# Fitting a nanobody to a Kyrpidia glutaredoxin domain

A protein surface that mixes exposed hydrophobic side chains with open stretches of backbone poses a double problem. A binder has to cover the greasy groups while supplying partners for the polar groups it takes out of water. The site studied here, on a glutaredoxin domain-containing protein from Kyrpidia, was such a surface.

Target sequence: MSYSVAVKDERPRVTLYTSSFCGKCRFAREFLNRLGIPFEEVPVYTPGVVEELLSRTGMMAAPTLRVGQDYVTGYDPGRFTLALIKNGWIEDKEDD

Starting nanobody: QVQLQESGGGSVQAGGSLTLSCAASGYTFSGSMMGWFRQAPGKENEGVAAINLYIGEITYADSVKGRFTISRDNAKDTVYLRMNSLKPEDTAIYYCASFYDDEETGGLLFYWGQGTQVTVSS

None of these nanobodies was made or assayed; all structures and binding outcomes were computed. Residues are numbered sequentially along each chain, without an antibody numbering scheme.

At the start, the nanobody's CDR3 loop made backbone hydrogen bonds to target M60, A62 and Y75. Binder F37, A50, T59 and F99 surrounded target F21, while framework residues met target S20, P43 and Y45. Each variant was built on the current lead, the best design up to that point, and compared with it.

## T105L

Binder T105, in CDR3, rested against target T73. With leucine there, the predicted strength of binding grew, and the variant became the lead. L105 kept T73 and reached target M59 and G74, while binder W112 picked up target V50. The longer, nonpolar side chain probably covered this patch better.

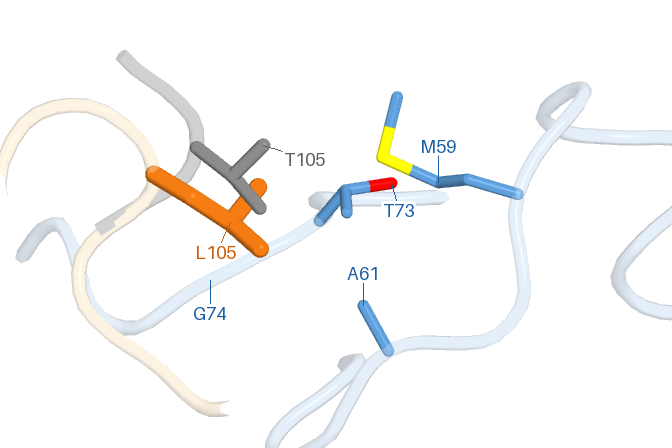
T105L beside target M59, A61, T73 and G74, with the old side chain gray, the new one orange and target residues blue. These views use one predicted model apiece and draw its polar contacts as dashes; the text counts only contacts that most of the models share.

## G107A and L109V

In CDR3, G107 grazed target K24, A62 and P63, and L109 lay against target M59. The modelled interface was likely better than the lead's, so both swaps were carried forward. A107 lightly touched target A61, A62, P63 and G74, V109 only brushed target M59 through A61, and binder L105 lost target G74. Contacts did not explain the gain, although either swap might have stiffened the loop.

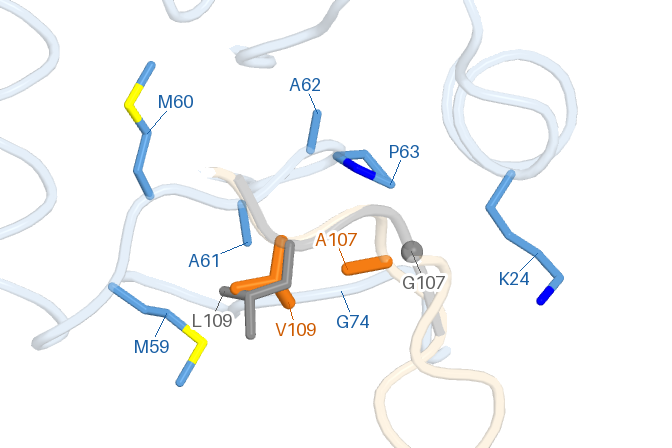
G107A and L109V with target K24, M59 through P63, and G74.

## A50G, A97V and A107F

A50, in CDR2, touched target F21. In CDR3, A97 had no steady contact and A107 skimmed the target around A62. The predicted hold became far looser, and no reliable pose emerged. Phenylalanine may have been too large for position 107, but the other swaps could have contributed.

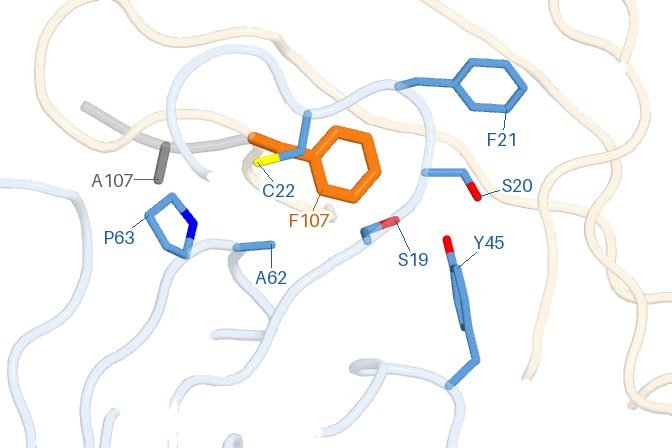
A107F, laid onto the earlier design's pose, near target F21, C22, A62 and P63.

## A50I and D101Y

Binder A50 sat against target F21, and D101, in CDR3, grazed target K24. The computed strength of binding shrank. I50 still met F21 and Y101 lay against K24, but binder G47 lost its hydrogen bond to target S20 and binder T59 left F21. The added bulk may have nudged the partners out of register.

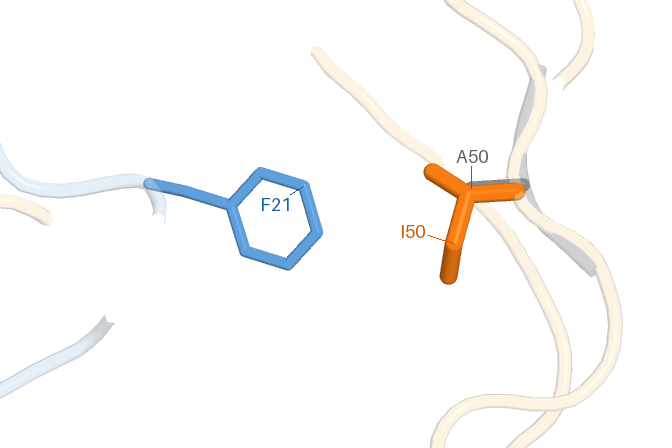
A50I beside target F21, with the old binder laid onto the new pose.

## L105F and F110G

Binder L105 touched target T73. F110, also in CDR3, covered target S19, V44 and M60 through A62, and bonded to the M60 backbone. The predicted interface was far worse than the lead's, with no trustworthy pose. Removing that well-surrounded ring was a plausible cause, though L105F could not be cleared.

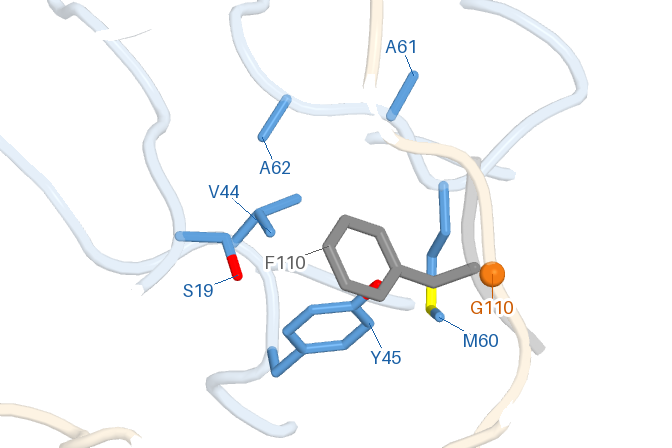
F110G with target S19, V44, Y45, M60, A61 and A62.

## L108W

L108, in CDR3, nestled against target F21 and C22 and bonded to the backbone of target A62. Tryptophan loosened the predicted hold. W108 kept C22 and the hydrogen bond but lost F21, suggesting that the broad, rigid indole fitted less well than leucine.

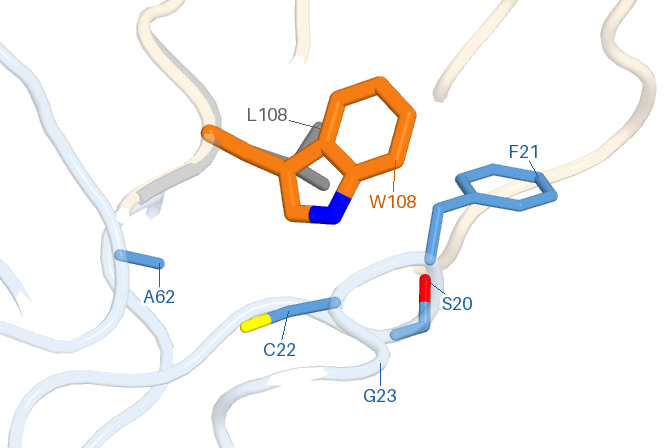
L108W with target S20, F21, C22, G23 and A62.

## D101A, A107I and V109T

All three binder residues made only light contact: D101 with target K24, A107 around target A62, and V109 with target M59 through A61. Predicted binding strength shrank sharply. A101 had no steady partner, I107 and T109 touched less than their predecessors, and binder G106 lost its backbone bond to target Y75. The loop had probably shifted, though no single swap could be blamed.

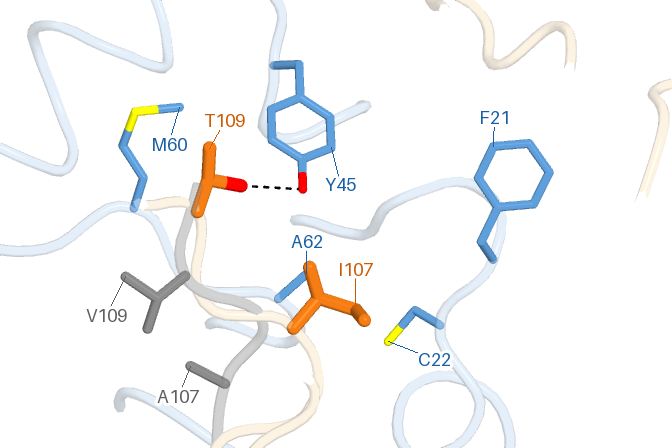
A107I and V109T near target C22, M60 and A62, with the old binder laid onto the new pose.

## G106E, L108D and F110W

These CDR3 positions bonded to the backbones of target Y75, A62 and M60, respectively, and L108 and F110 also supplied hydrophobic packing. The modelled interface was much poorer than the lead's.

Those backbone bonds survived, E106 lay against target K24 and Y75, and W110 gained a hydrogen bond to target S19. However, D108 abandoned target F21 and C22, W110 lost target A61 and A62, and binder G47 and T59 lost target S20 and F21. Placing a carboxylate in a nonpolar spot was one likely cost, since charged groups give up water reluctantly.

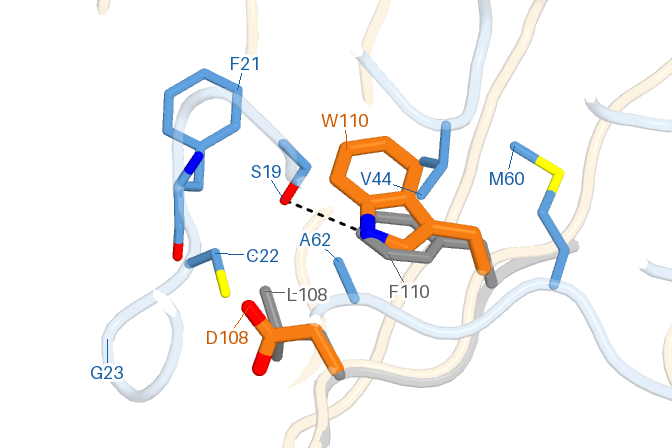
F110W and L108D with target S19, F21, C22, V44, M60 and A62.

## L105H

Binder L105 rested on target T73. With histidine, the predicted hold was neither appreciably tighter nor looser, and leucine stayed. H105 leaned on target M59 instead, so one contact apparently compensated for another.

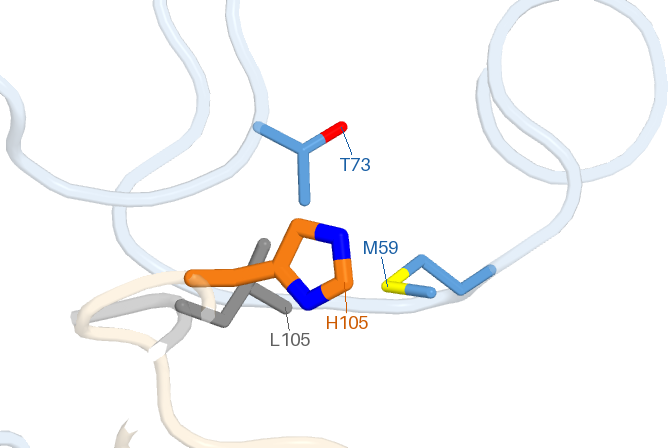
L105H with target M59 and T73.

## L105N and V109P

Binder L105 met target T73, while V109 brushed target M59 through A61. The expected strength of binding fell steeply, and the complex could not be modelled with confidence. Proline may have distorted the backbone next to F110, or asparagine may have covered its patch poorly.

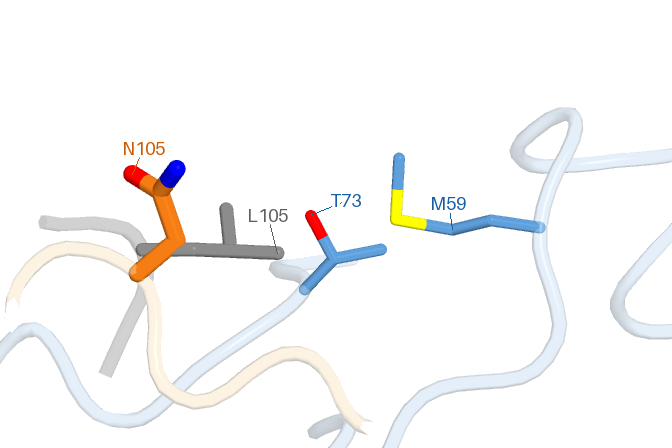
L105N with target M59 and T73.

## G106T, L108G and V109I

Binder G106 bonded to target Y75, L108 engaged target F21, C22 and A62, and V109 skimmed target M59 through A61. The predicted interface was far inferior to the lead's and had no dependable pose. Losing the leucine side chain could have left a gap, but its effect was not isolated.

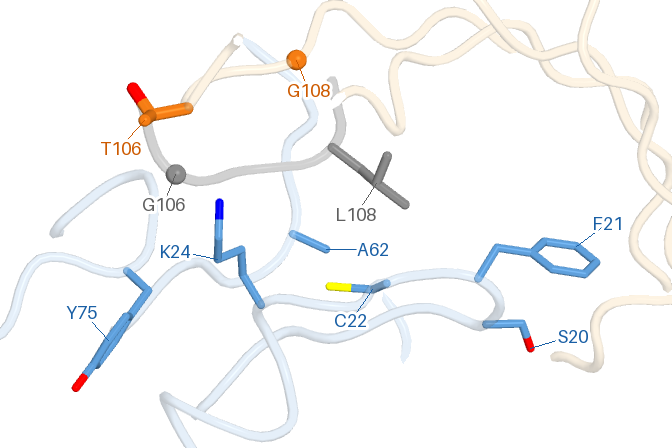
L108G and G106T, laid onto the earlier design's pose, near target F21, C22, K24, A62 and Y75.

## A107P

Binder A107 lightly touched target A61, A62, P63 and G74. Proline made the computed hold far looser, leaving no convincing pose. Its ring restricts backbone angles and removes the amide hydrogen, which was probably disruptive between two residues bonded to the target's backbone.

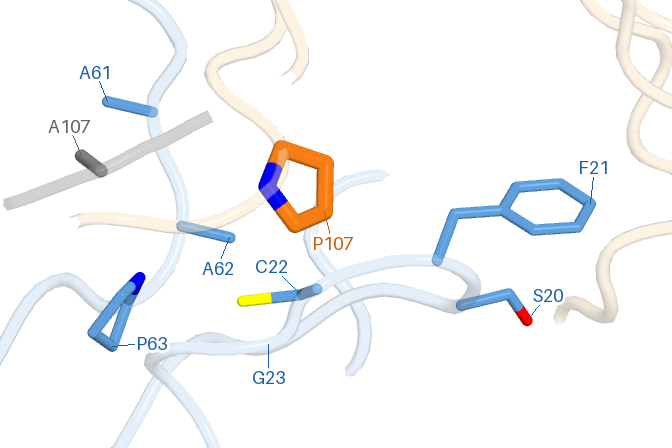
A107P, laid onto the earlier design's pose, near target S20 through G23 and A61 through P63.

## A107V

The same lightly touching alanine was next swapped for valine. Predicted binding strength dropped greatly, even though V107 pressed against target A61, A62, T73 and G74. More contact did not mean a better fit: the branched side chain probably crowded the loop. This agreed with the phenylalanine and isoleucine variants.

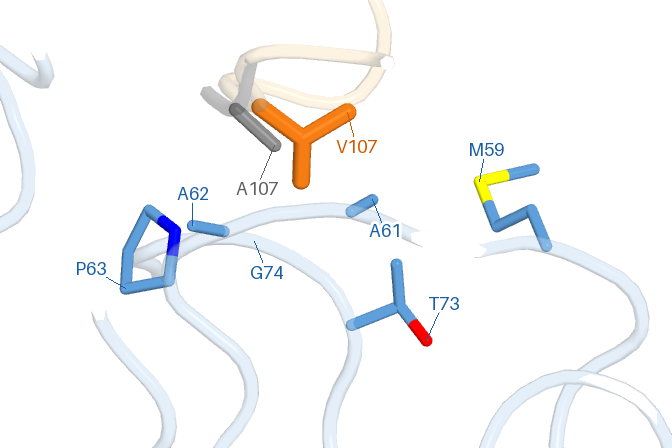
A107V with target M59, A61, A62, P63, T73 and G74.

## V109G

Binder V109 only brushed target M59, M60 and A61. With glycine, the modelled interface was far worse than the lead's. G109 lost just the faint M59 contact, too little to explain the result. Glycine may have made the loop too flexible.

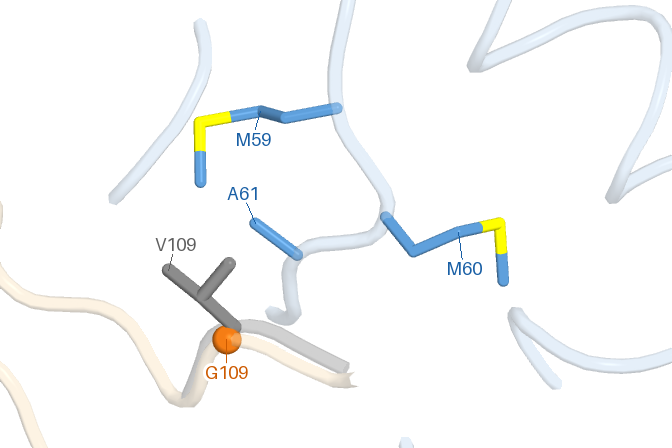
V109G with target M59, M60 and A61.

## F99V and D101E

In CDR3, F99 lay against target F21 and D101 grazed target K24. The predicted hold loosened greatly. Neither new residue kept a steady contact, binder F37 and A50 lost F21, and binder G47 lost its bond to target S20. The aromatic ring may have organized this whole cluster, although D101E could have shared responsibility.

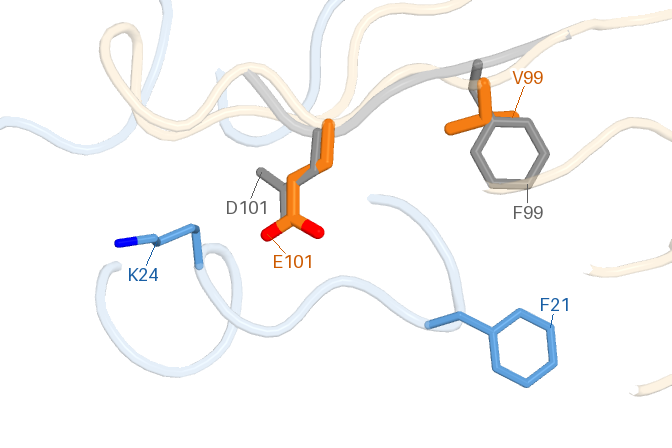
F99V and D101E with target F21 and K24.

## G31I, F99W and G106N

G31, in CDR1, had no steady target contact. Binder F99 touched target F21, and G106 bonded to the backbone of target Y75. The predicted strength of binding grew, and all three swaps entered the lead.

I31 still had no steady contact, W99 stayed on F21, and binder V109 settled against target M59. N106 kept the backbone bond, lay against Y75, and added hydrogen bonds to the Y75 backbone and target K24. An amide can both donate and accept hydrogen bonds, which plausibly suited this polar edge, but the credit belonged to the set.

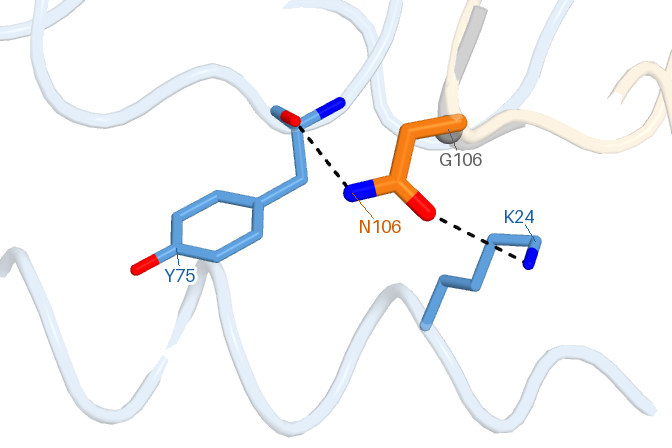
G106N with target K24 and Y75.

## T59K

Binder T59, in CDR2, touched target F21. With lysine, the predicted interface was about equal to the lead's, and threonine was retained. K59 also met F21, presumably using its hydrocarbon stem in place of threonine's methyl group.

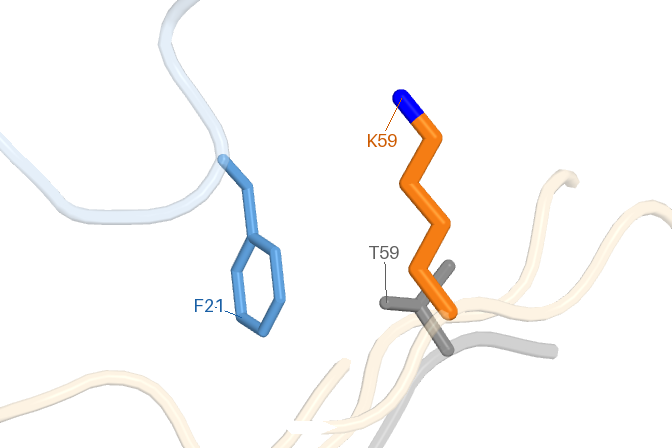
T59K beside target F21.

## What this target wants from a binder

The best design carried G31I, F99W, T105L, G106N, G107A and L109V. It was predicted to bind far better than the starting nanobody, through a confidently modelled interface.

Final sequence: QVQLQESGGGSVQAGGSLTLSCAASGYTFSISMMGWFRQAPGKENEGVAAINLYIGEITYADSVKGRFTISRDNAKDTVYLRMNSLKPEDTAIYYCASWYDDEELNALVFYWGQGTQVTVSS

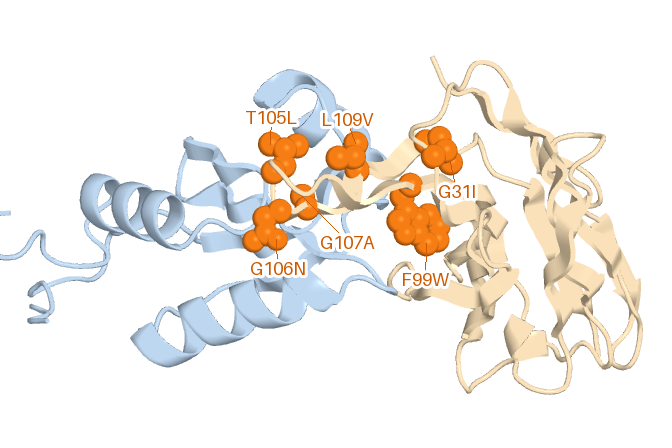
The final complex, with the target pale blue, the binder pale orange and side chains that differ from the start as orange spheres.

The predictions favored a CDR3 whose positions 106, 108 and 110 bonded to the backbones of target Y75, A62 and M60. Along it, they favored leucine or histidine at 105, a small alanine at 107, leucine at 108 against target C22, valine at 109 and phenylalanine at 110. At the polar edge, N106 hydrogen-bonded to target K24 and D101 formed a salt bridge with it.

Around target F21, the favored arrangement was an aromatic residue at binder 99, supported by F37 and A50, with threonine or lysine at 59. Binder E44, N45, G47 and W112 supplied framework contacts to target P43, Y45 and S20.

Single swaps argued against valine or proline at 107, tryptophan at 108 and glycine at 109. Combined swaps cautioned, less certainly, against charge at 108 or shrinking 99, 108 or 110. Overall, the predictions favored filling space without disturbing the backbone pairing.